Mutating a nanobody against an MltR family transcriptional regulator

A phenylalanine on one helix of the target, an MltR family transcriptional regulator from Betaproteobacteria, lay in the middle of the site, with hydrophobic side chains of a 114-residue nanobody gathered around its ring. All structures and outcomes described here were computed, not measured.

Target sequence: MALPENIDFRQINDLIGAFNKESDRGAAILAGSFLEHYLGVYLQSKTVDAKVAEKLFGAMGPLATFSQRVAVAYAFGFIDKELYRNIELIRKIRNYFAHHPFEGTFESDEVKGKVLSLSTYGGSPANYSAAHARQVYVFACGVICGHFWKRMHDSSEKNDEARAGGAQSM

Starting nanobody: QVQLVESGGGLVQAEGSLRLSCLVSGDIGFFYLLGWYRQAPGKQREFVARIFFNDATYYADSVRGRFTISKDNSKKTLYLQMGSLQPEDTAVYYCRLESDESYWGQGTQVTVSS

Residues are numbered sequentially along each chain, not by an antibody scheme. At the start, the binder's Leu33, Phe52 and Phe53 surrounded that central ring, target Phe139. CDR1 also reached the target helix bearing Phe9 and Ile12, while CDR2 lay against target His132 and Gln135. Each round mutated the running best, initially the starting nanobody.

Round 1. Carrying phenylalanine in place of Tyr58 in CDR2 and isoleucine in place of Glu98 in CDR3, the modelled complex appeared more stable than the starting one, and both mutations were kept. Position 58 gave up a hydrogen bond to the backbone of target Ala131, but its ring still rested on Ala131, His132 and Gln135. Glu98 had only grazed the target, whereas Ile98 settled against its Thr120. Elsewhere, binder Phe30 reached target Trp149, Phe31 reached Phe139, and Arg96 formed a hydrogen bond to the Gly122 backbone. Removing a charge beside a hydrophobic patch may have helped, although neither mutation was tested alone.

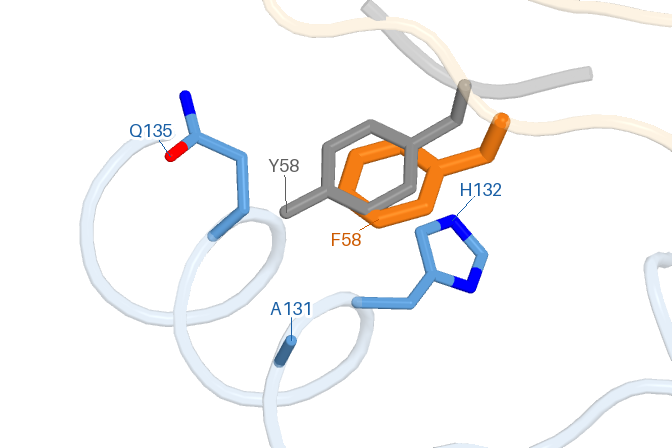
Phenylalanine in place of Tyr58 beside target Ala131, His132 and Gln135, with the old side chain gray, the new one orange and target residues blue. Each close-up shows one of several predicted models, with close polar atoms joined by dashes; a bond that most other predictions lack is treated as absent in the text.

Round 2. On this prediction, aspartate in place of Phe52 in CDR2 made binding far weaker, and the mutation was dropped. The phenyl ring had lain against target His132, Gln135, Val136 and Phe139, and without it the binder could not be placed reliably. A short, charged side chain probably could not fill that space, and would be costly to pull out of water.

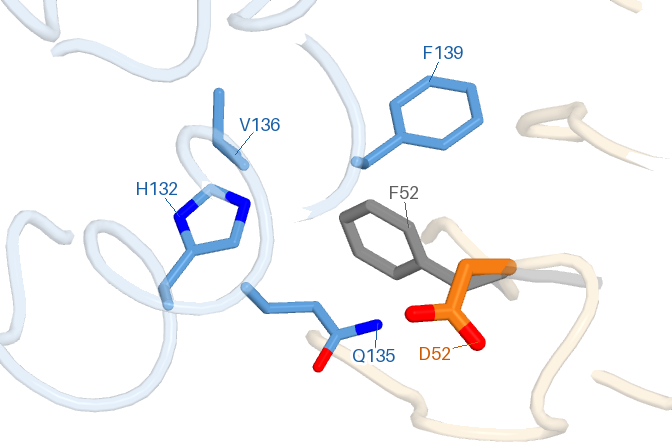
Aspartate in place of Phe52, laid onto the earlier design's pose, with target His132, Gln135, Val136 and Phe139.

Round 3. In terms of predicted binding, aspartate in place of Arg96 and asparagine in place of Asp100, both in CDR3, made the binder far inferior to the running best, which stayed unchanged. Arg96 had hydrogen-bonded to the backbone of target Gly122, while Asp100 had only brushed Val143 and His147. The variant gave no trustworthy pose. Aspartate cannot donate a hydrogen bond as arginine does, which suggests one cause, but the two mutations were not separated.

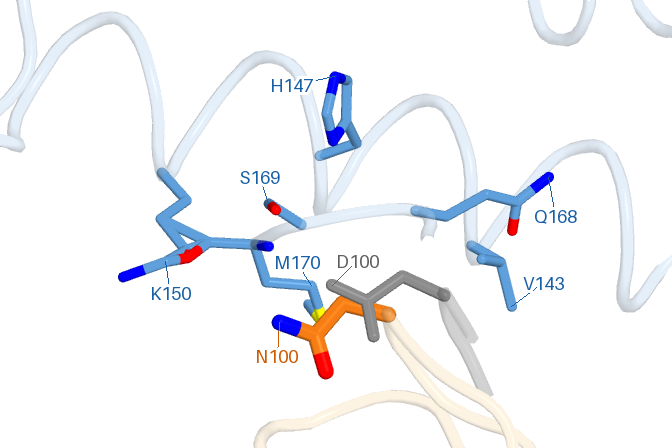
Asparagine in place of Asp100, with target residues including Val143, His147 and Lys150.

Round 4. With arginine in place of Tyr32 in CDR1 and asparagine in place of Asp100, predicted binding went down, and neither was kept. Before and after, position 32 merely skimmed target Phe139, as position 100 did Val143 and His147. Binder Phe31 gained contact with target Gly146, and framework Phe47 left target Ser124. These small changes do not explain the result.

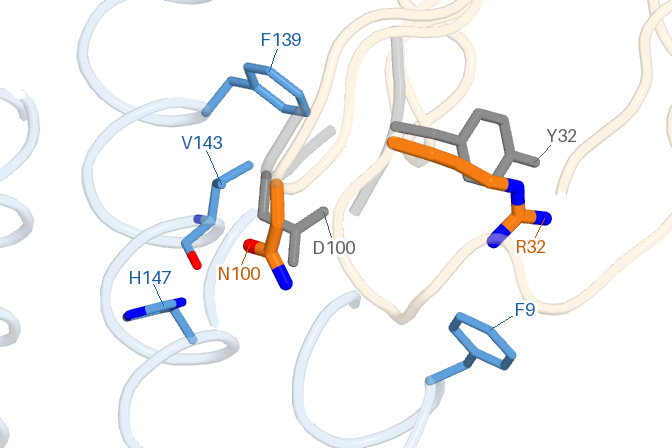
Arginine in place of Tyr32 and asparagine in place of Asp100, with target Phe9, Phe139, Val143 and His147.

Round 5. With threonine in place of Phe30 in CDR1 and lysine in place of Arg50 in CDR2, the modelled complex seemed much more loosely bound, and the pair was discarded. Position 30 traded target Arg10 and Trp149 for Phe9 and Asn13. Lys50 still touched and hydrogen-bonded to target His132, but lacked arginine's bonds to the backbone of Thr120 and Tyr121. A single amino group spans fewer acceptors than a broad guanidinium group, so the lost bonds may have mattered, as may the lost ring at position 30.

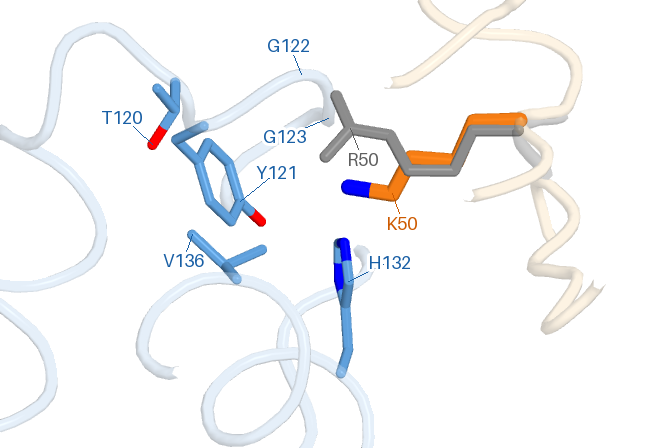
Lysine in place of Arg50, with target Thr120, Tyr121, Gly122, Gly123, His132 and Val136.

Round 6. Carrying leucine in place of Phe52, the predicted complex appeared far less stable than the running best, so phenylalanine stayed. No dependable pose emerged to show how leucine would meet target His132, Gln135, Val136 and Phe139. Since leucine is nonpolar, charge alone seems not to explain the earlier aspartate result. This spot probably called for the size and flat face of an aromatic ring.

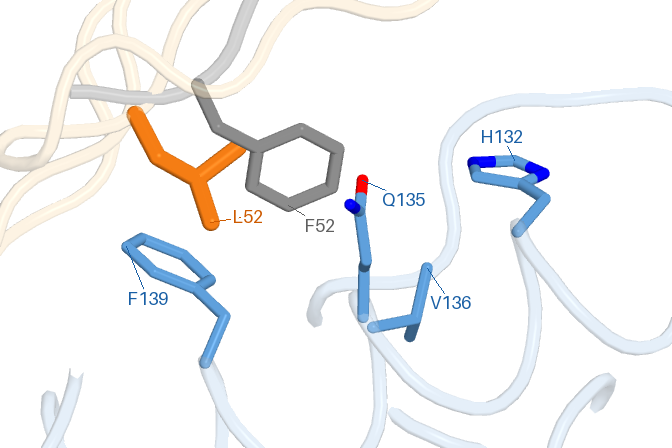
Leucine in place of Phe52, with target His132, Gln135, Val136 and Phe139.

Round 7. On this prediction, methionine in place of Leu33 in CDR1 made binding stronger, and the variant became the running best. Both side chains leaned on target Phe139. Binder Phe30 gained target Asn13 and let go of Trp149, and binder Phe47 lost Ser124. Position 33 found no new partner, so the longer, more flexible methionine may simply have fitted the same ring better.

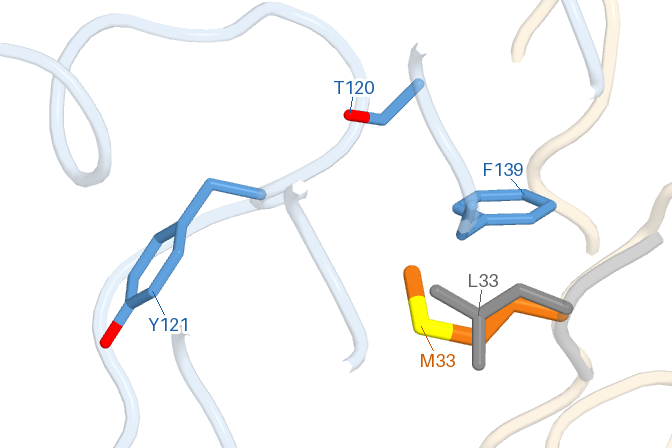
Methionine in place of Leu33, with target Thr120, Tyr121 and Phe139.

Round 8. In terms of expected binding, glycine in place of Ser99 in CDR3 left the binder about on par with the running best, and serine was retained. Either residue made only glancing contact with target Val143. Binder Asp100 gained target His147, while Phe31 lost Phe139 and Phe52 lost His132. The serine side chain apparently contributed little at this edge of the interface.

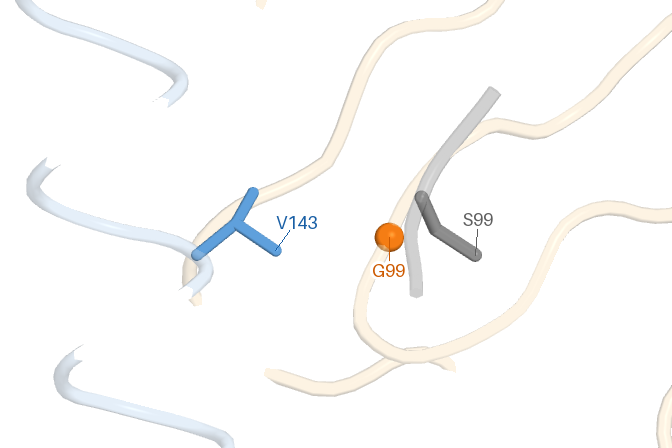
Glycine in place of Ser99, with target Val143.

Round 9. With aspartate in place of Phe30, computed binding went down, and the mutation was set aside. The ring had covered target Phe9, Arg10 and Asn13, but aspartate held no lasting contact, even with the positively charged Arg10. The binder shifted, and its Arg50 gained a hydrogen bond to the target Thr120 backbone. However, the bonds from binder Asn54 to Gln135 and from Arg96 to Gly122 disappeared. A nearby opposite charge was seemingly no substitute for the ring's packing.

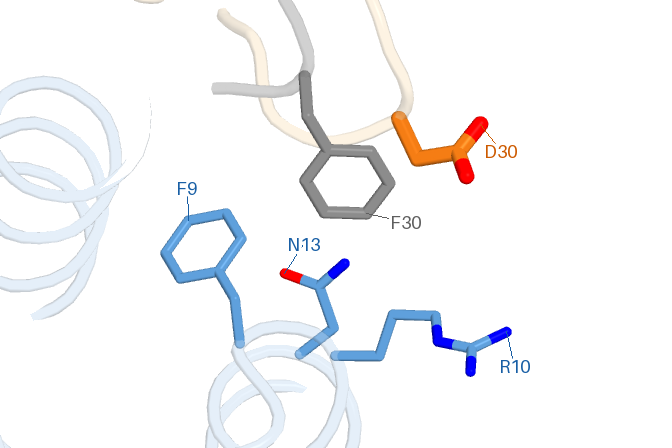
Aspartate in place of Phe30, with target Phe9, Arg10 and Asn13.

Round 10. With proline in place of Phe31 in CDR1 and tyrosine in place of Arg50, the predicted complex seemed more loosely bound, and the running best stood. Proline kept target Phe139, Gly142 and Val143 and added Ile16, but no longer reached Phe9 or Ile12. Tyrosine preserved the hydrogen bond to target His132 but not those to the Tyr121 and Gly122 backbone. The pose moved, and binder Asn54 and Ala56 lost their hold on target Gln135. Either the shorter reach at position 31 or the missing backbone bonds could have been responsible.

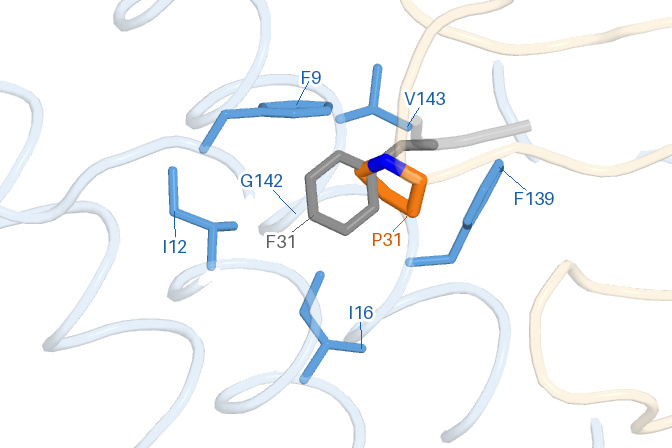
Proline in place of Phe31, with target Phe9, Ile12, Ile16, Phe139, Gly142 and Val143.

Round 11. Carrying phenylalanine in place of Asn54 in CDR2, the modelled complex appeared far less stable than the running best, and asparagine remained. Its hydrogen bond to target Gln135 gave way to ring contacts with Gln135 and Ile16. The binder moved, its Phe30 losing target Asn13 and its Phe31 trading Phe139 for Gly146. The bulky ring probably displaced the binder as well as removing a polar link.

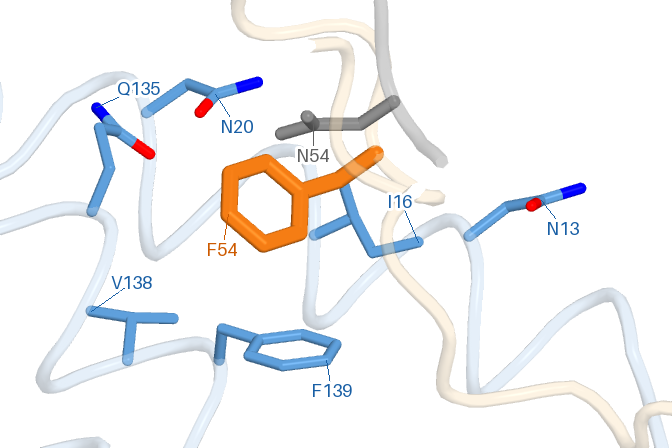
Phenylalanine in place of Asn54, with target residues including Ile16, Gln135 and Phe139.

Round 12. On this prediction, lysine in place of Arg50 together with isoleucine in place of Phe52 made binding far weaker, and neither was carried forward. Arg50 had linked target His132 to the Tyr121 and Gly122 backbone, and Phe52 had spanned the helix from His132 to Phe139. The variant's placement was too uncertain to read new contacts from. The result agreed with earlier rounds at both positions, without showing how much each mutation cost.

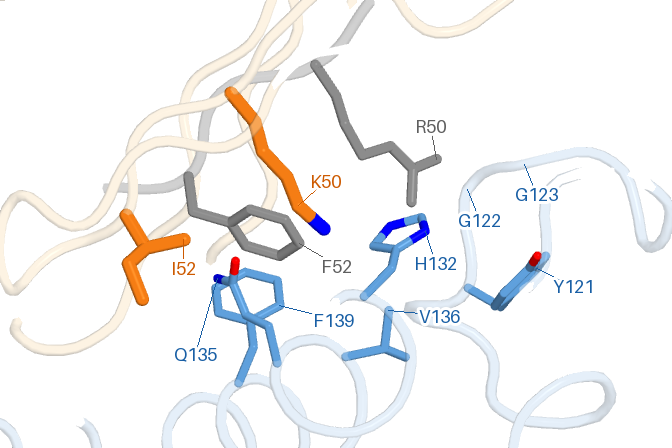
Lysine in place of Arg50 and isoleucine in place of Phe52, with target residues including Tyr121, Gly122, His132 and Phe139.

Round 13. In terms of predicted binding, methionine in place of Phe52 and asparagine in place of Phe58 made the binder far inferior to the running best, and both were rejected. Together the two rings had covered target Ala131, His132, Gln135, Val136 and Phe139, and no convincing pose formed without them. Stripping the aromatic cover from this helix face was a plausible cause, though neither mutation could be blamed alone.

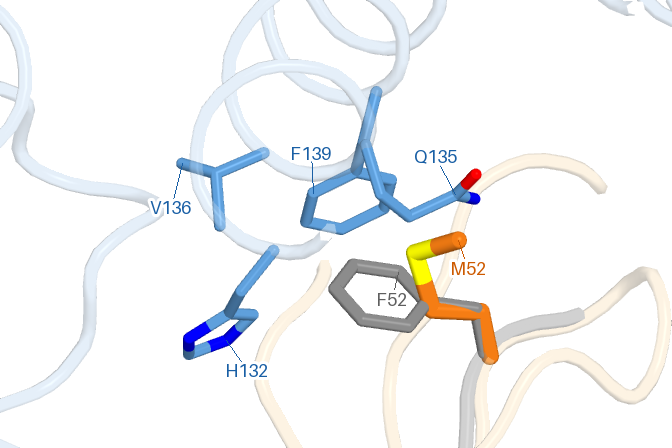
Methionine in place of Phe52, laid onto the earlier design's pose, with target His132, Gln135, Val136 and Phe139.

Round 14. With tyrosine in place of Phe53 in CDR2 and glycine in place of Glu101 in CDR3, predicted binding went up, and both entered the running best. Tyr53 stayed against target Asn13 and Phe139 but left Ile16, and position 101 had no persistent target contact in either form. Binder Phe31 gained target Arg10 and Asp100 gained His147, while Phe30 lost Asn13. A hydroxyl may suit the polar surroundings of Asn13, or glycine may have let CDR3 settle differently. The contacts did not decide between these readings.

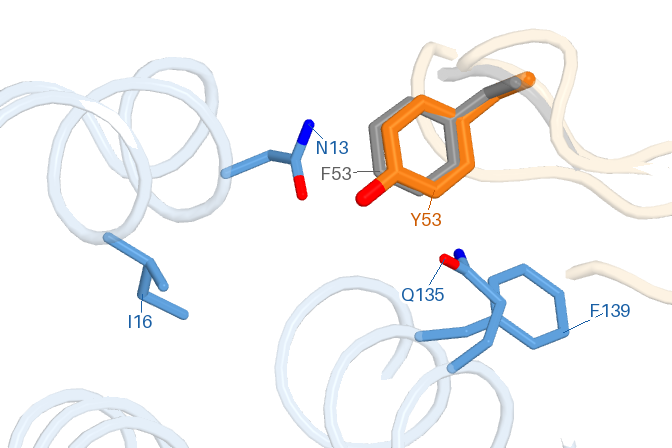
Tyrosine in place of Phe53, with target Asn13, Ile16, Gln135 and Phe139.

Round 15. With tyrosine in place of Phe30, the computed complex seemed more loosely bound, and phenylalanine was kept. The ring moved from target Arg10 to Phe9 and Asn13. Binder Phe31 exchanged target Phe9 and Arg10 for Asn13 and Ile16, and Tyr53 lost Asn13. The added hydroxyl presumably unsettled this cluster of rings, at a cost that a new backbone hydrogen bond from binder Asp61 to target Asn127 did not repay.

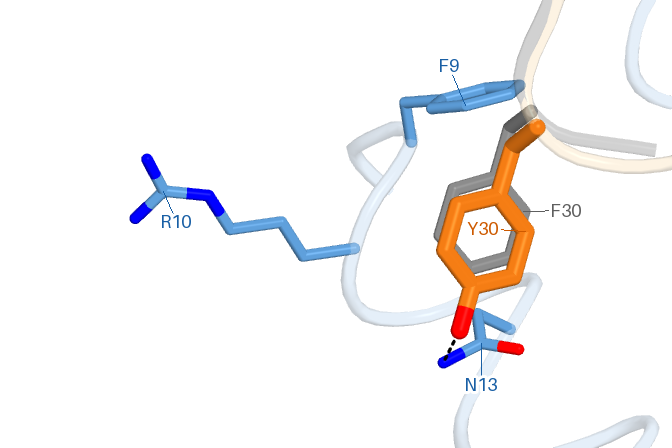
Tyrosine in place of Phe30, with target Phe9, Arg10 and Asn13.

The best design overall came from round 14 and carried Met33, Tyr53, Phe58, Ile98 and Gly101. It was predicted to bind far better than the starting nanobody, and its interface was modelled with confidence.

Final nanobody: QVQLVESGGGLVQAEGSLRLSCLVSGDIGFFYMLGWYRQAPGKQREFVARIFYNDATFYADSVRGRFTISKDNSKKTLYLQMGSLQPEDTAVYYCRLISDGSYWGQGTQVTVSS

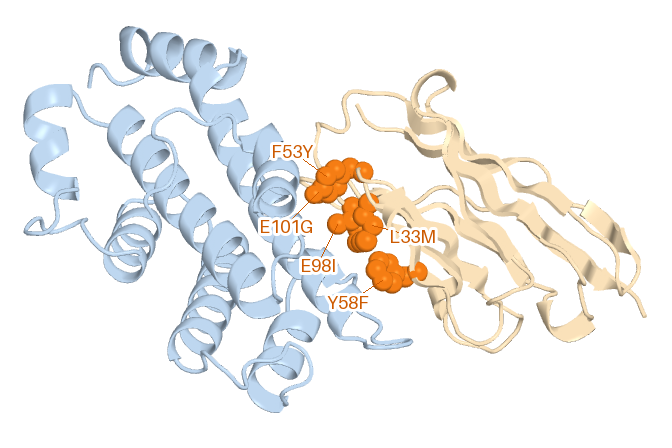
The whole final complex, with the target pale blue, the binder pale orange and the side chains that differ from the start as orange spheres.

The predictions favored a binder that enclosed target Phe139 with aromatic and nonpolar side chains: Phe31, Met33, Phe52, Tyr53 and Ile98. Phenylalanine at position 52 was the clearest preference, since every variant lacking it fared far worse. Methionine outdid leucine at position 33, and phenylalanine outdid both aspartate and tyrosine at position 30. Tyr53, Phe58, Ile98 and Gly101 arrived in pairs, so their individual worth remained uncertain.

Around that core, the favored design laid Phe58 along target Ala131, His132 and Gln135, and kept hydrogen bonds from Arg50 to target His132 and the Tyr121 backbone, from Asn54 to Gln135, from Arg96 to the Gly122 backbone and from Asp100 to His147. The predictions argued against aliphatic or charged residues at position 52 and a bulky ring at position 54. Less directly, because those mutations came only in pairs, they also argued against giving up Phe31, Arg50 or Arg96.